The antibody Fv covered a patch of strands and loops on the hexapeptide repeat of a bacterial succinyl-transferase, a surface where aliphatic side chains and a proline lay among threonines and lysines. All structures and binding changes described here were computed, and none was checked by experiment.

Target sequence: MFHEAEPGCHKADHGIKYKVSHTGRNIHIGKNVFINSGCSFQDQGGIYIGDNTLIGHRVVLATLDHDLNPYDRHLLCAPIHIGNRVWIGAGAIITRGVTIGDGAVIAAGAVVTKDVEENTIVGGVPAKFIKKIENVEPIEKK

Starting design: VH: EVQLVESGGGLIQPGGSLRLSCAASGLTLSKHYMSWVRQAPGKGLEWVSVLLNPSLTLYAGSVKGRFTISRDNSKNTLYLQMNSLRAEDTAVYYCARLDEDSGMDVWGQGTTVTVSS VL: DIQMTQSPSSLSASVGDRVTITCRASQSVYNLLNWYQQKPGKAPKLLIYAADKLQSGVPSRFSGSGSGTDFTLTISSLQPEDFATYYCQQYFSPPPGTFGPGTKVDIK

This is the structural model for those sequences.
Amino acid sequence: MFHEAEPGCHKADHGIKYKVSHTGRNIHIGKNVFINSGCSFQDQGGIYIGDNTLIGHRVVLATLDHDLNPYDRHLLCAPIHIGNRVWIGAGAIITRGVTIGDGAVIAAGAVVTKDVEENTIVGGVPAKFIKKIENVEPIEKK
Amino acid sequence: EVQLVESGGGLIQPGGSLRLSCAASGLTLSKHYMSWVRQAPGKGLEWVSVLLNPSLTLYAGSVKGRFTISRDNSKNTLYLQMNSLRAEDTAVYYCARLDEDSGMDVWGQGTTVTVSS
Amino acid sequence: DIQMTQSPSSLSASVGDRVTITCRASQSVYNLLNWYQQKPGKAPKLLIYAADKLQSGVPSRFSGSGSGTDFTLTISSLQPEDFATYYCQQYFSPPPGTFGPGTKVDIK
């Protein structure tokens, strides 16, 4: 459990509230970040979350994987970079080495395996482009 | 020329096991998402499994726990290990490349699996 | 899971006809909808992705439209090589890749 202000709530820098399952302390969170319950952050490769970002329920951030070669099972490790003003929908999975650009929206249930351009909406399995957000404004609430 | 060639189909009894192979030429499998799709005789298409880069695998509910997708990069070959086979698994099995921007844009010609008692 | 339906299940048409095939999802899939063509004994061929984007090498007589739950494939002037079965496929929600049941287009 990270920074606390009240029972059942956790505060990090300037009002961040989140509840997260994790195995280490390689999570770097900006200001005014909200992380909903049930998330699983596998942070060995580094997780970086920018300012004013919203993360929905049961989101998975996975910085580790195994090589599929049965004769070479090295851990594959790479950071996840989530930008500012990003909205990650409930149940999304973000895989290792992904960068999510500022203002992007990840639809609920998406499996993100490639970088996401700023101010775009992606969704699906694997996540693909849905649309570009026009007239760039603060991230809209769900 | 990009080509996918499936093999390993055949006749098997219920409860048996079979491994399908998909040999690729003209593309490097480790750089692409790969999928298995099946088609029962006279029926439509059914997605079976996908191997996402980096190595995340997903399965249709009807085969989860019984089928395993994998690849061997040194042989540039995709596999589908099928265990606990059932009559409803009878189909032509296609392997396909899942393009990161579009859909399944390269397909093999299929290999036939028949499960009968 | 998302149920996909297609209408009609089959149709007969003449060369030069305008053909319209519909696909309906049980819940919104946004624009995450592909169309495939399959001829007897052959593997499917991708025609349309993201609901309305034409795959490279596909003739411009094919077009797709729709979003959310209702989608349409249109062939503006049917050609002899277009007699086939057409499948829609959603890729929004797990399990991914749910196909519609298909629409068969036959020679009248």

Residues are numbered sequentially along each chain. At the start, heavy-chain CDR-H1 and CDR-H2 lay against target L68, T95, R96, T113 and P126, while CDR-H3 reached target K114, P126 and K128. The light-chain loops covered the target stretch from G123 to I130.

The first mutant combined heavy-chain S102D with light-chain N31W, and its predicted binding was much weaker. S102 in CDR-H3 had made a backbone hydrogen bond with target K128, and N31 in CDR-L1 had bonded to the backbone of target I130. The mutant could not be placed reliably, so its contacts were unknown and neither edit could be singled out. The starting sequence remained the working design.

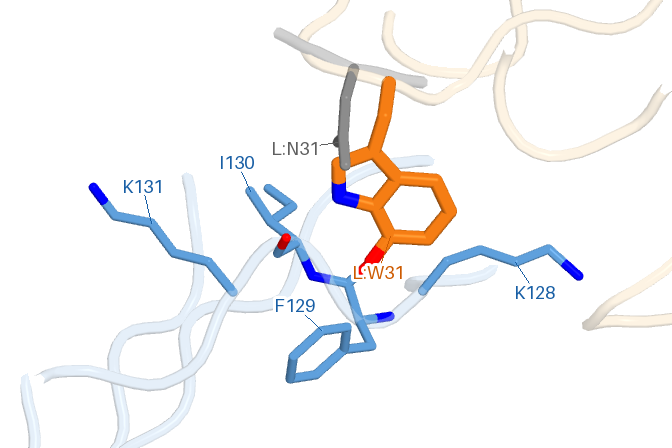
Light-chain N31W beside target K128, F129, I130 and K131, with the old side chain in gray, the new one in orange and target residues in blue. Throughout, dashed lines are the polar contacts of just the one model drawn; only those that persist from model to model count as bonds in the text.

Heavy-chain D101Y and S102D together were predicted to be strongly deleterious. D101 had only grazed target K128, next to the bond made by S102. Again no trustworthy complex emerged, and the edits were dropped. S102D was common to both mutants, which cast suspicion on it, but it was never tested alone.

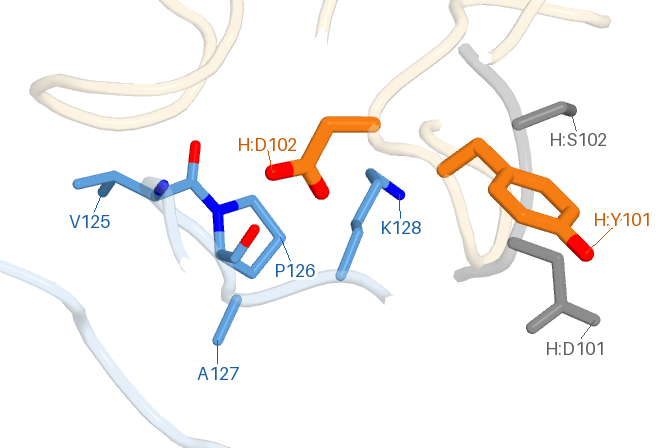
Heavy-chain D101Y and S102D, overlaid on the earlier design's pose, with target V125, P126, A127 and K128.

With heavy-chain Y33F and S55D, predicted binding was weaker. In CDR-H1, F33 still packed against target T113 and P126 but lacked the hydroxyl that had bonded to T113. In CDR-H2, D55 gave up the serine's contact with target L68 and merely brushed D65 and H66, while heavy-chain L56 gained contact with target I93. Either the lost bond or a carboxylate near target D65 could have been responsible, and neither edit was kept.

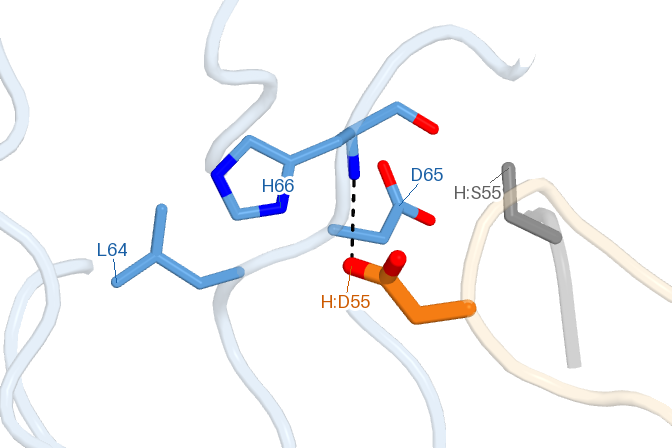
Heavy-chain S55D near target L64, D65 and H66, with the old binder overlaid on the new pose.

Heavy-chain N53T was predicted to be beneficial. The asparagine in CDR-H2 had scarcely reached target T113, whereas threonine hydrogen-bonded to target D65 and packed against T95 and T113. Its hydroxyl and methyl groups probably suited a site offering both an acceptor and small packing surfaces. This mutant became the working design.

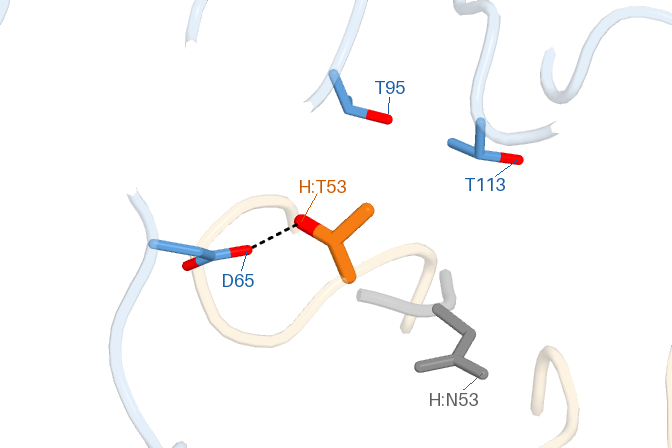
Heavy-chain N53T with target D65, T95 and T113.

Pairing heavy-chain L52Y with E100I made predicted binding far weaker. L52 had rested on target V111 and P126, and E100 had made backbone hydrogen bonds with target K114 and K128. Tyrosine may have been too bulky, and isoleucine removed a negative charge near two lysines, but without a dependable model of the mutant both explanations remained guesses. The pair was discarded.

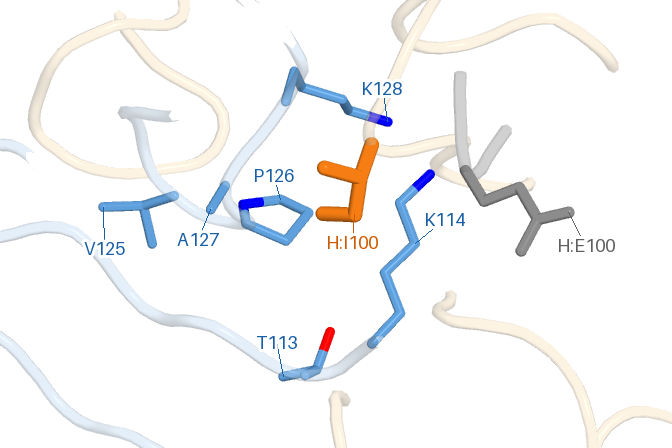
Heavy-chain E100I, overlaid on the earlier design's pose, with target T113, K114 and V125 through K128.

Light-chain F92L was predicted to be neutral. This CDR-L3 phenylalanine had skimmed target A107, A108, G124 and V125, and leucine skimmed only the last two. The ring apparently contributed little, and the working design stayed as it was.

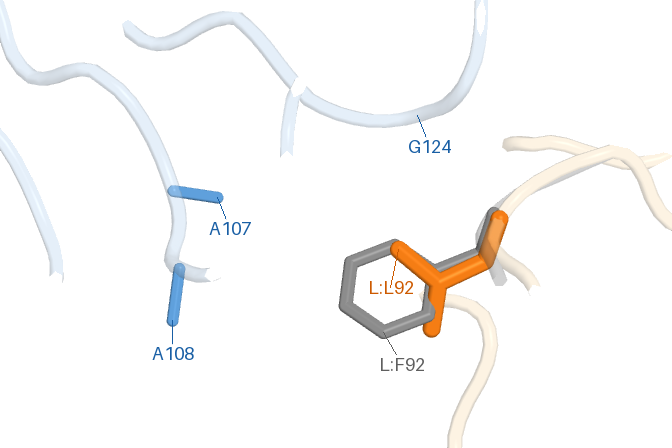
Light-chain F92L with target A107, A108 and G124.

Heavy-chain T57I and E100D gave stronger predicted binding. Position 57 in CDR-H2 went from no steady contact to a light touch on target L68. D100 kept the backbone bond with target K128 and replaced the one with K114 by a salt bridge. Meanwhile heavy-chain D101 lost its own salt bridge to that lysine, and heavy-chain Y33 gained packing against it. The shorter acid may have met K114 more favorably, although the two edits were not separated. Both were carried forward.

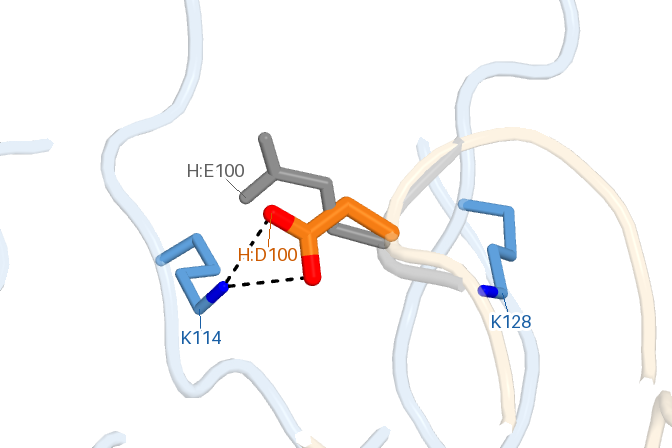
Heavy-chain E100D with target K114 and K128.

The mutant carrying heavy-chain L56I and D99E had weaker predicted binding and was set aside. Position 56 packed against target V111 before and after, and position 99 retained its backbone bond with target K128. The contacts did not explain the cost of this conservative pair.

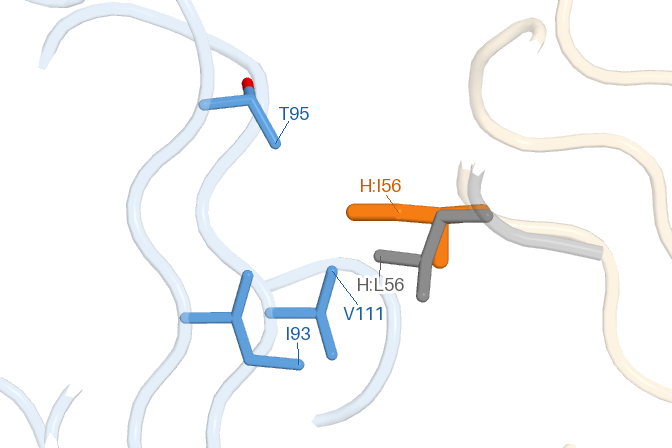
Heavy-chain L56I with target I93, T95 and V111.

Light-chain Y30S left predicted binding about the same. The CDR-L1 tyrosine had lain against target I130, which serine hardly reached. That packing seemed dispensable, perhaps because light-chain L32 also covered I130. The edit was not adopted.

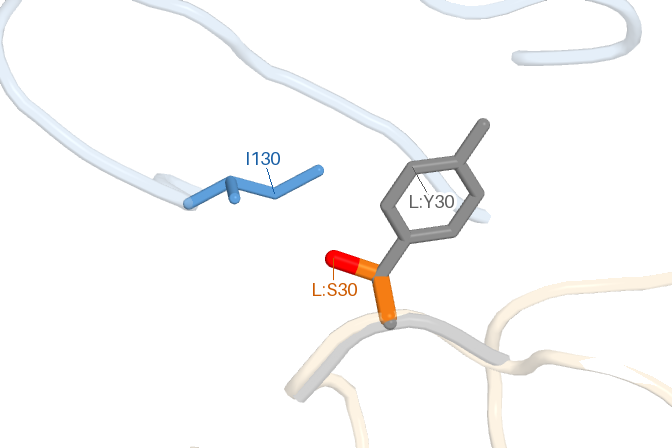
Light-chain Y30S with target I130.

Heavy-chain S55G with light-chain Y91V was predicted to be deleterious. In the working design, S55 bonded to target D65 through both backbone and side chain, and glycine kept only the backbone bond. V91 in CDR-L3 preserved the tyrosine's backbone bond to target V125 and its packing against K128. Elsewhere, heavy-chain Y33 lost packing with target T113 and K114, and heavy-chain D99 lost its bond to K128, although light-chain L32 gained contact with that lysine. The missing serine hydroxyl was one plausible cause among several, and both edits were dropped.

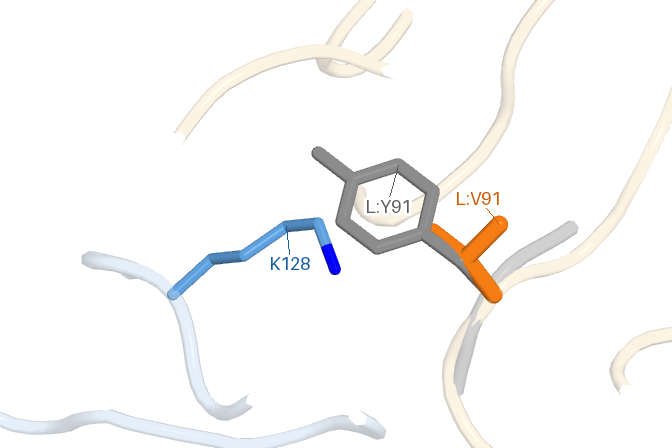
Light-chain Y91V with target K128.

Light-chain Y91I and F92M were predicted to be neutral together and were not retained. I91 maintained the backbone bond to target V125 and the packing against K128. M92, like phenylalanine, only grazed target A108, G124 and V125, adding a faint touch on A107. Neither position appeared to need an aromatic ring.

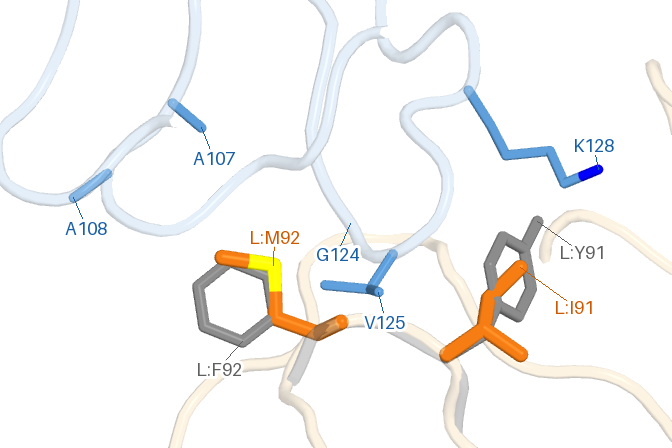
Light-chain Y91I and F92M with target A107, A108, G124, V125 and K128.

After heavy-chain L56P and light-chain S93Y, predicted binding was weaker. P56 still rested on target V111, while Y93 lost the serine's slight contact with target V125. Heavy-chain T53 lost its bond to target D65 and its packing against T113, and heavy-chain P54 left target L68 for R96. New contacts from heavy-chain L52 to target T113 and light-chain F92 to target A107 did not compensate. Proline may have reshaped CDR-H2, though its effect was not isolated. The working design was unchanged.

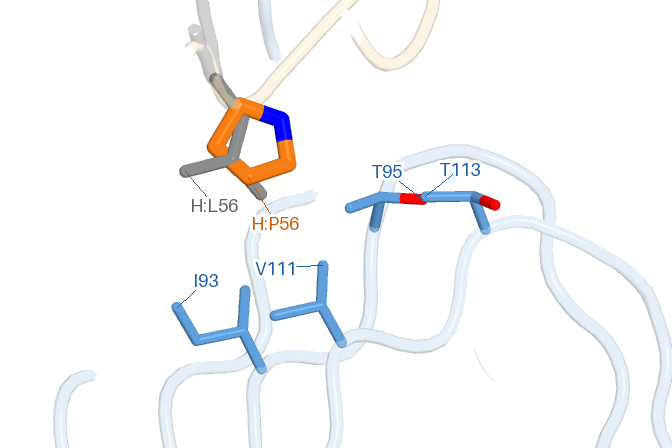
Heavy-chain L56P with target I93, T95, V111 and T113.

Light-chain Y91E with F92M strengthened predicted binding. E91 kept the backbone-to-backbone bond with target V125 and formed a salt bridge with K128, where tyrosine had simply packed. M92 again touched the target only lightly, and heavy-chain D100 lost its backbone bond to K128. Because the same methionine had accompanied I91 in a neutral mutant, the gain pointed to the glutamate, probably through charge pairing. Both edits entered the working design.

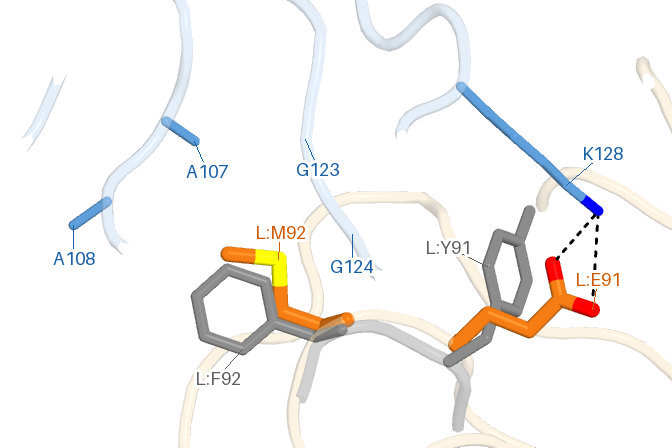
Light-chain Y91E and F92M with target A107, A108, G123, G124 and K128.

Heavy-chain I57T and D101A produced no clear change in predicted binding. Restoring threonine removed the faint contact with target L68, and A101 grazed target K128 as aspartate had. Packing was also lost between heavy-chain L56 and target I93, and between light-chain P96 and target V125. Unless the edits offset each other, this suggested that E100D had mattered more than T57I in their earlier pairing. The working design kept I57 and D101.

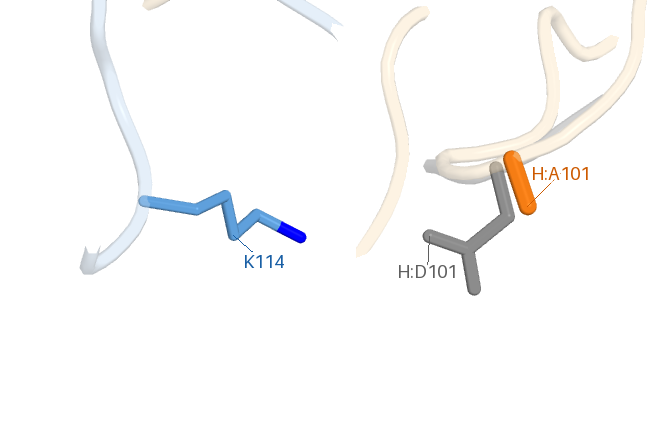
Heavy-chain D101A with target K114.

The combination of heavy-chain G103P and light-chain Y30F was predicted to be deleterious and was not kept. Position 103 stayed at the fringe of target K128, and F30 packed against target I130 as tyrosine had, so the contacts offered no explanation. Since position 30 had tolerated serine, a proline constraint on CDR-H3 seemed the likelier cause, though this was unproven.

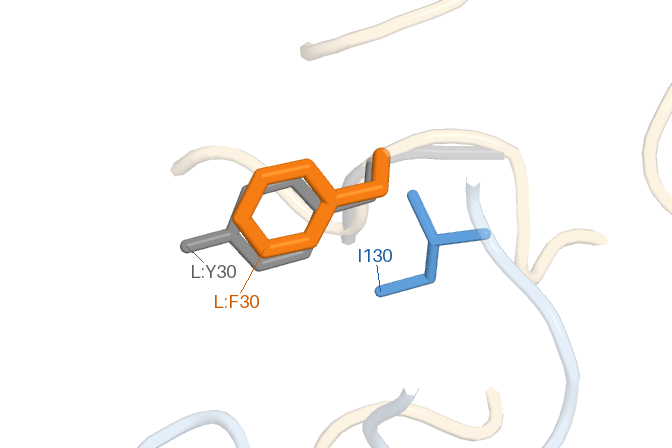
Light-chain Y30F with target I130.

Light-chain E91Q weakened predicted binding. Glutamine held the backbone bond to target V125 but lost the salt bridge with K128. Heavy-chain D100 regained its backbone bond to K128, and light-chain P96 lost its packing against V125. With size nearly unchanged, this single edit supported the inference that the negative charge mattered, and E91 stayed.

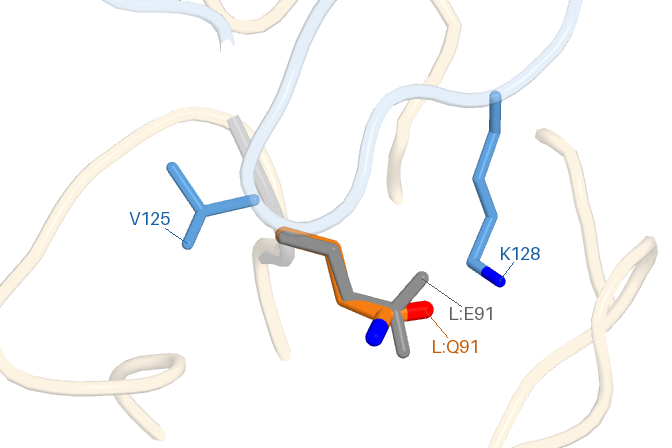
Light-chain E91Q with target V125 and K128.

Heavy-chain Y33N was predicted to be deleterious. Tyrosine had hydrogen-bonded to target T113 and packed against T113 and P126, while asparagine hardly reached either. CDR-H2 contacts shifted too: heavy-chain T53 lost its bond to target D65 and its packing against T113, P54 moved from target L68 to R96, and S55 took up contact with L68. The ring may therefore have both covered the target and helped seat the neighboring loop. Y33 was retained.

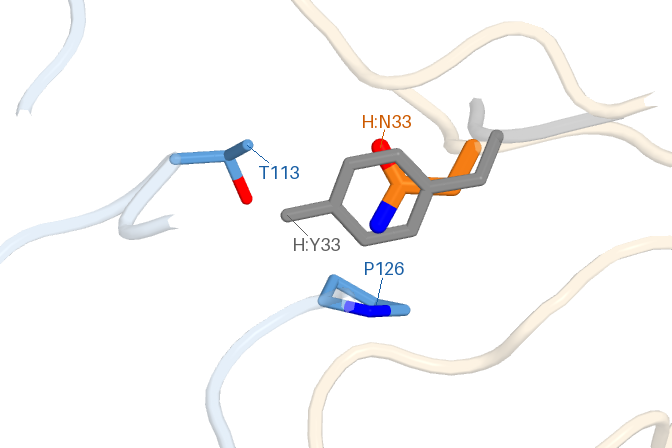
Heavy-chain Y33N with target T113 and P126.

The best design overall carried heavy-chain N53T, T57I and E100D with light-chain Y91E and F92M. Its predicted binding was much stronger than that of the starting design, and its interface was modelled with confidence.

Final design: VH: EVQLVESGGGLIQPGGSLRLSCAASGLTLSKHYMSWVRQAPGKGLEWVSVLLTPSLILYAGSVKGRFTISRDNSKNTLYLQMNSLRAEDTAVYYCARLDDDSGMDVWGQGTTVTVSS VL: DIQMTQSPSSLSASVGDRVTITCRASQSVYNLLNWYQQKPGKAPKLLIYAADKLQSGVPSRFSGSGSGTDFTLTISSLQPEDFATYYCQQEMSPPPGTFGPGTKVDIK

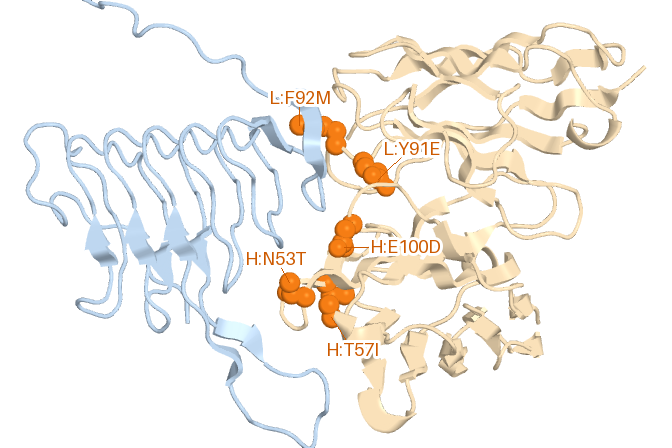
The whole final complex, with the target in pale blue, the binder in pale orange and side chains that differ from the start as orange spheres.

The predictions favored a binder that met target K128 with an acid at light-chain 91, alongside backbone bonds from heavy-chain D99 and S102. At target D65, they favored small hydroxyl-bearing residues: threonine at heavy-chain 53 and, less certainly, serine at 55. Target T113 and P126 were best served by tyrosine at heavy-chain 33, with heavy-chain leucines 52, 56 and 98 covering the nonpolar surface of target I93, V111 and P126. Light-chain N31 and L32 held target I130. Aspartate at heavy-chain 100 came in a favorable pair, although its salt bridge was not among the final contacts. Light-chain 30 and 92 tolerated smaller side chains, as did heavy-chain 57 and 101 when changed together.

The clearest things to avoid, according to the predictions, were neutralizing light-chain E91 and replacing heavy-chain Y33 with a small polar residue. Paired edits gave more tentative warnings against proline at heavy-chain 56 or 103, aspartate at heavy-chain 55 or 102, a hydrophobic residue at heavy-chain 100, and bulky aromatics at heavy-chain 52 or 101 and light-chain 31 or 93.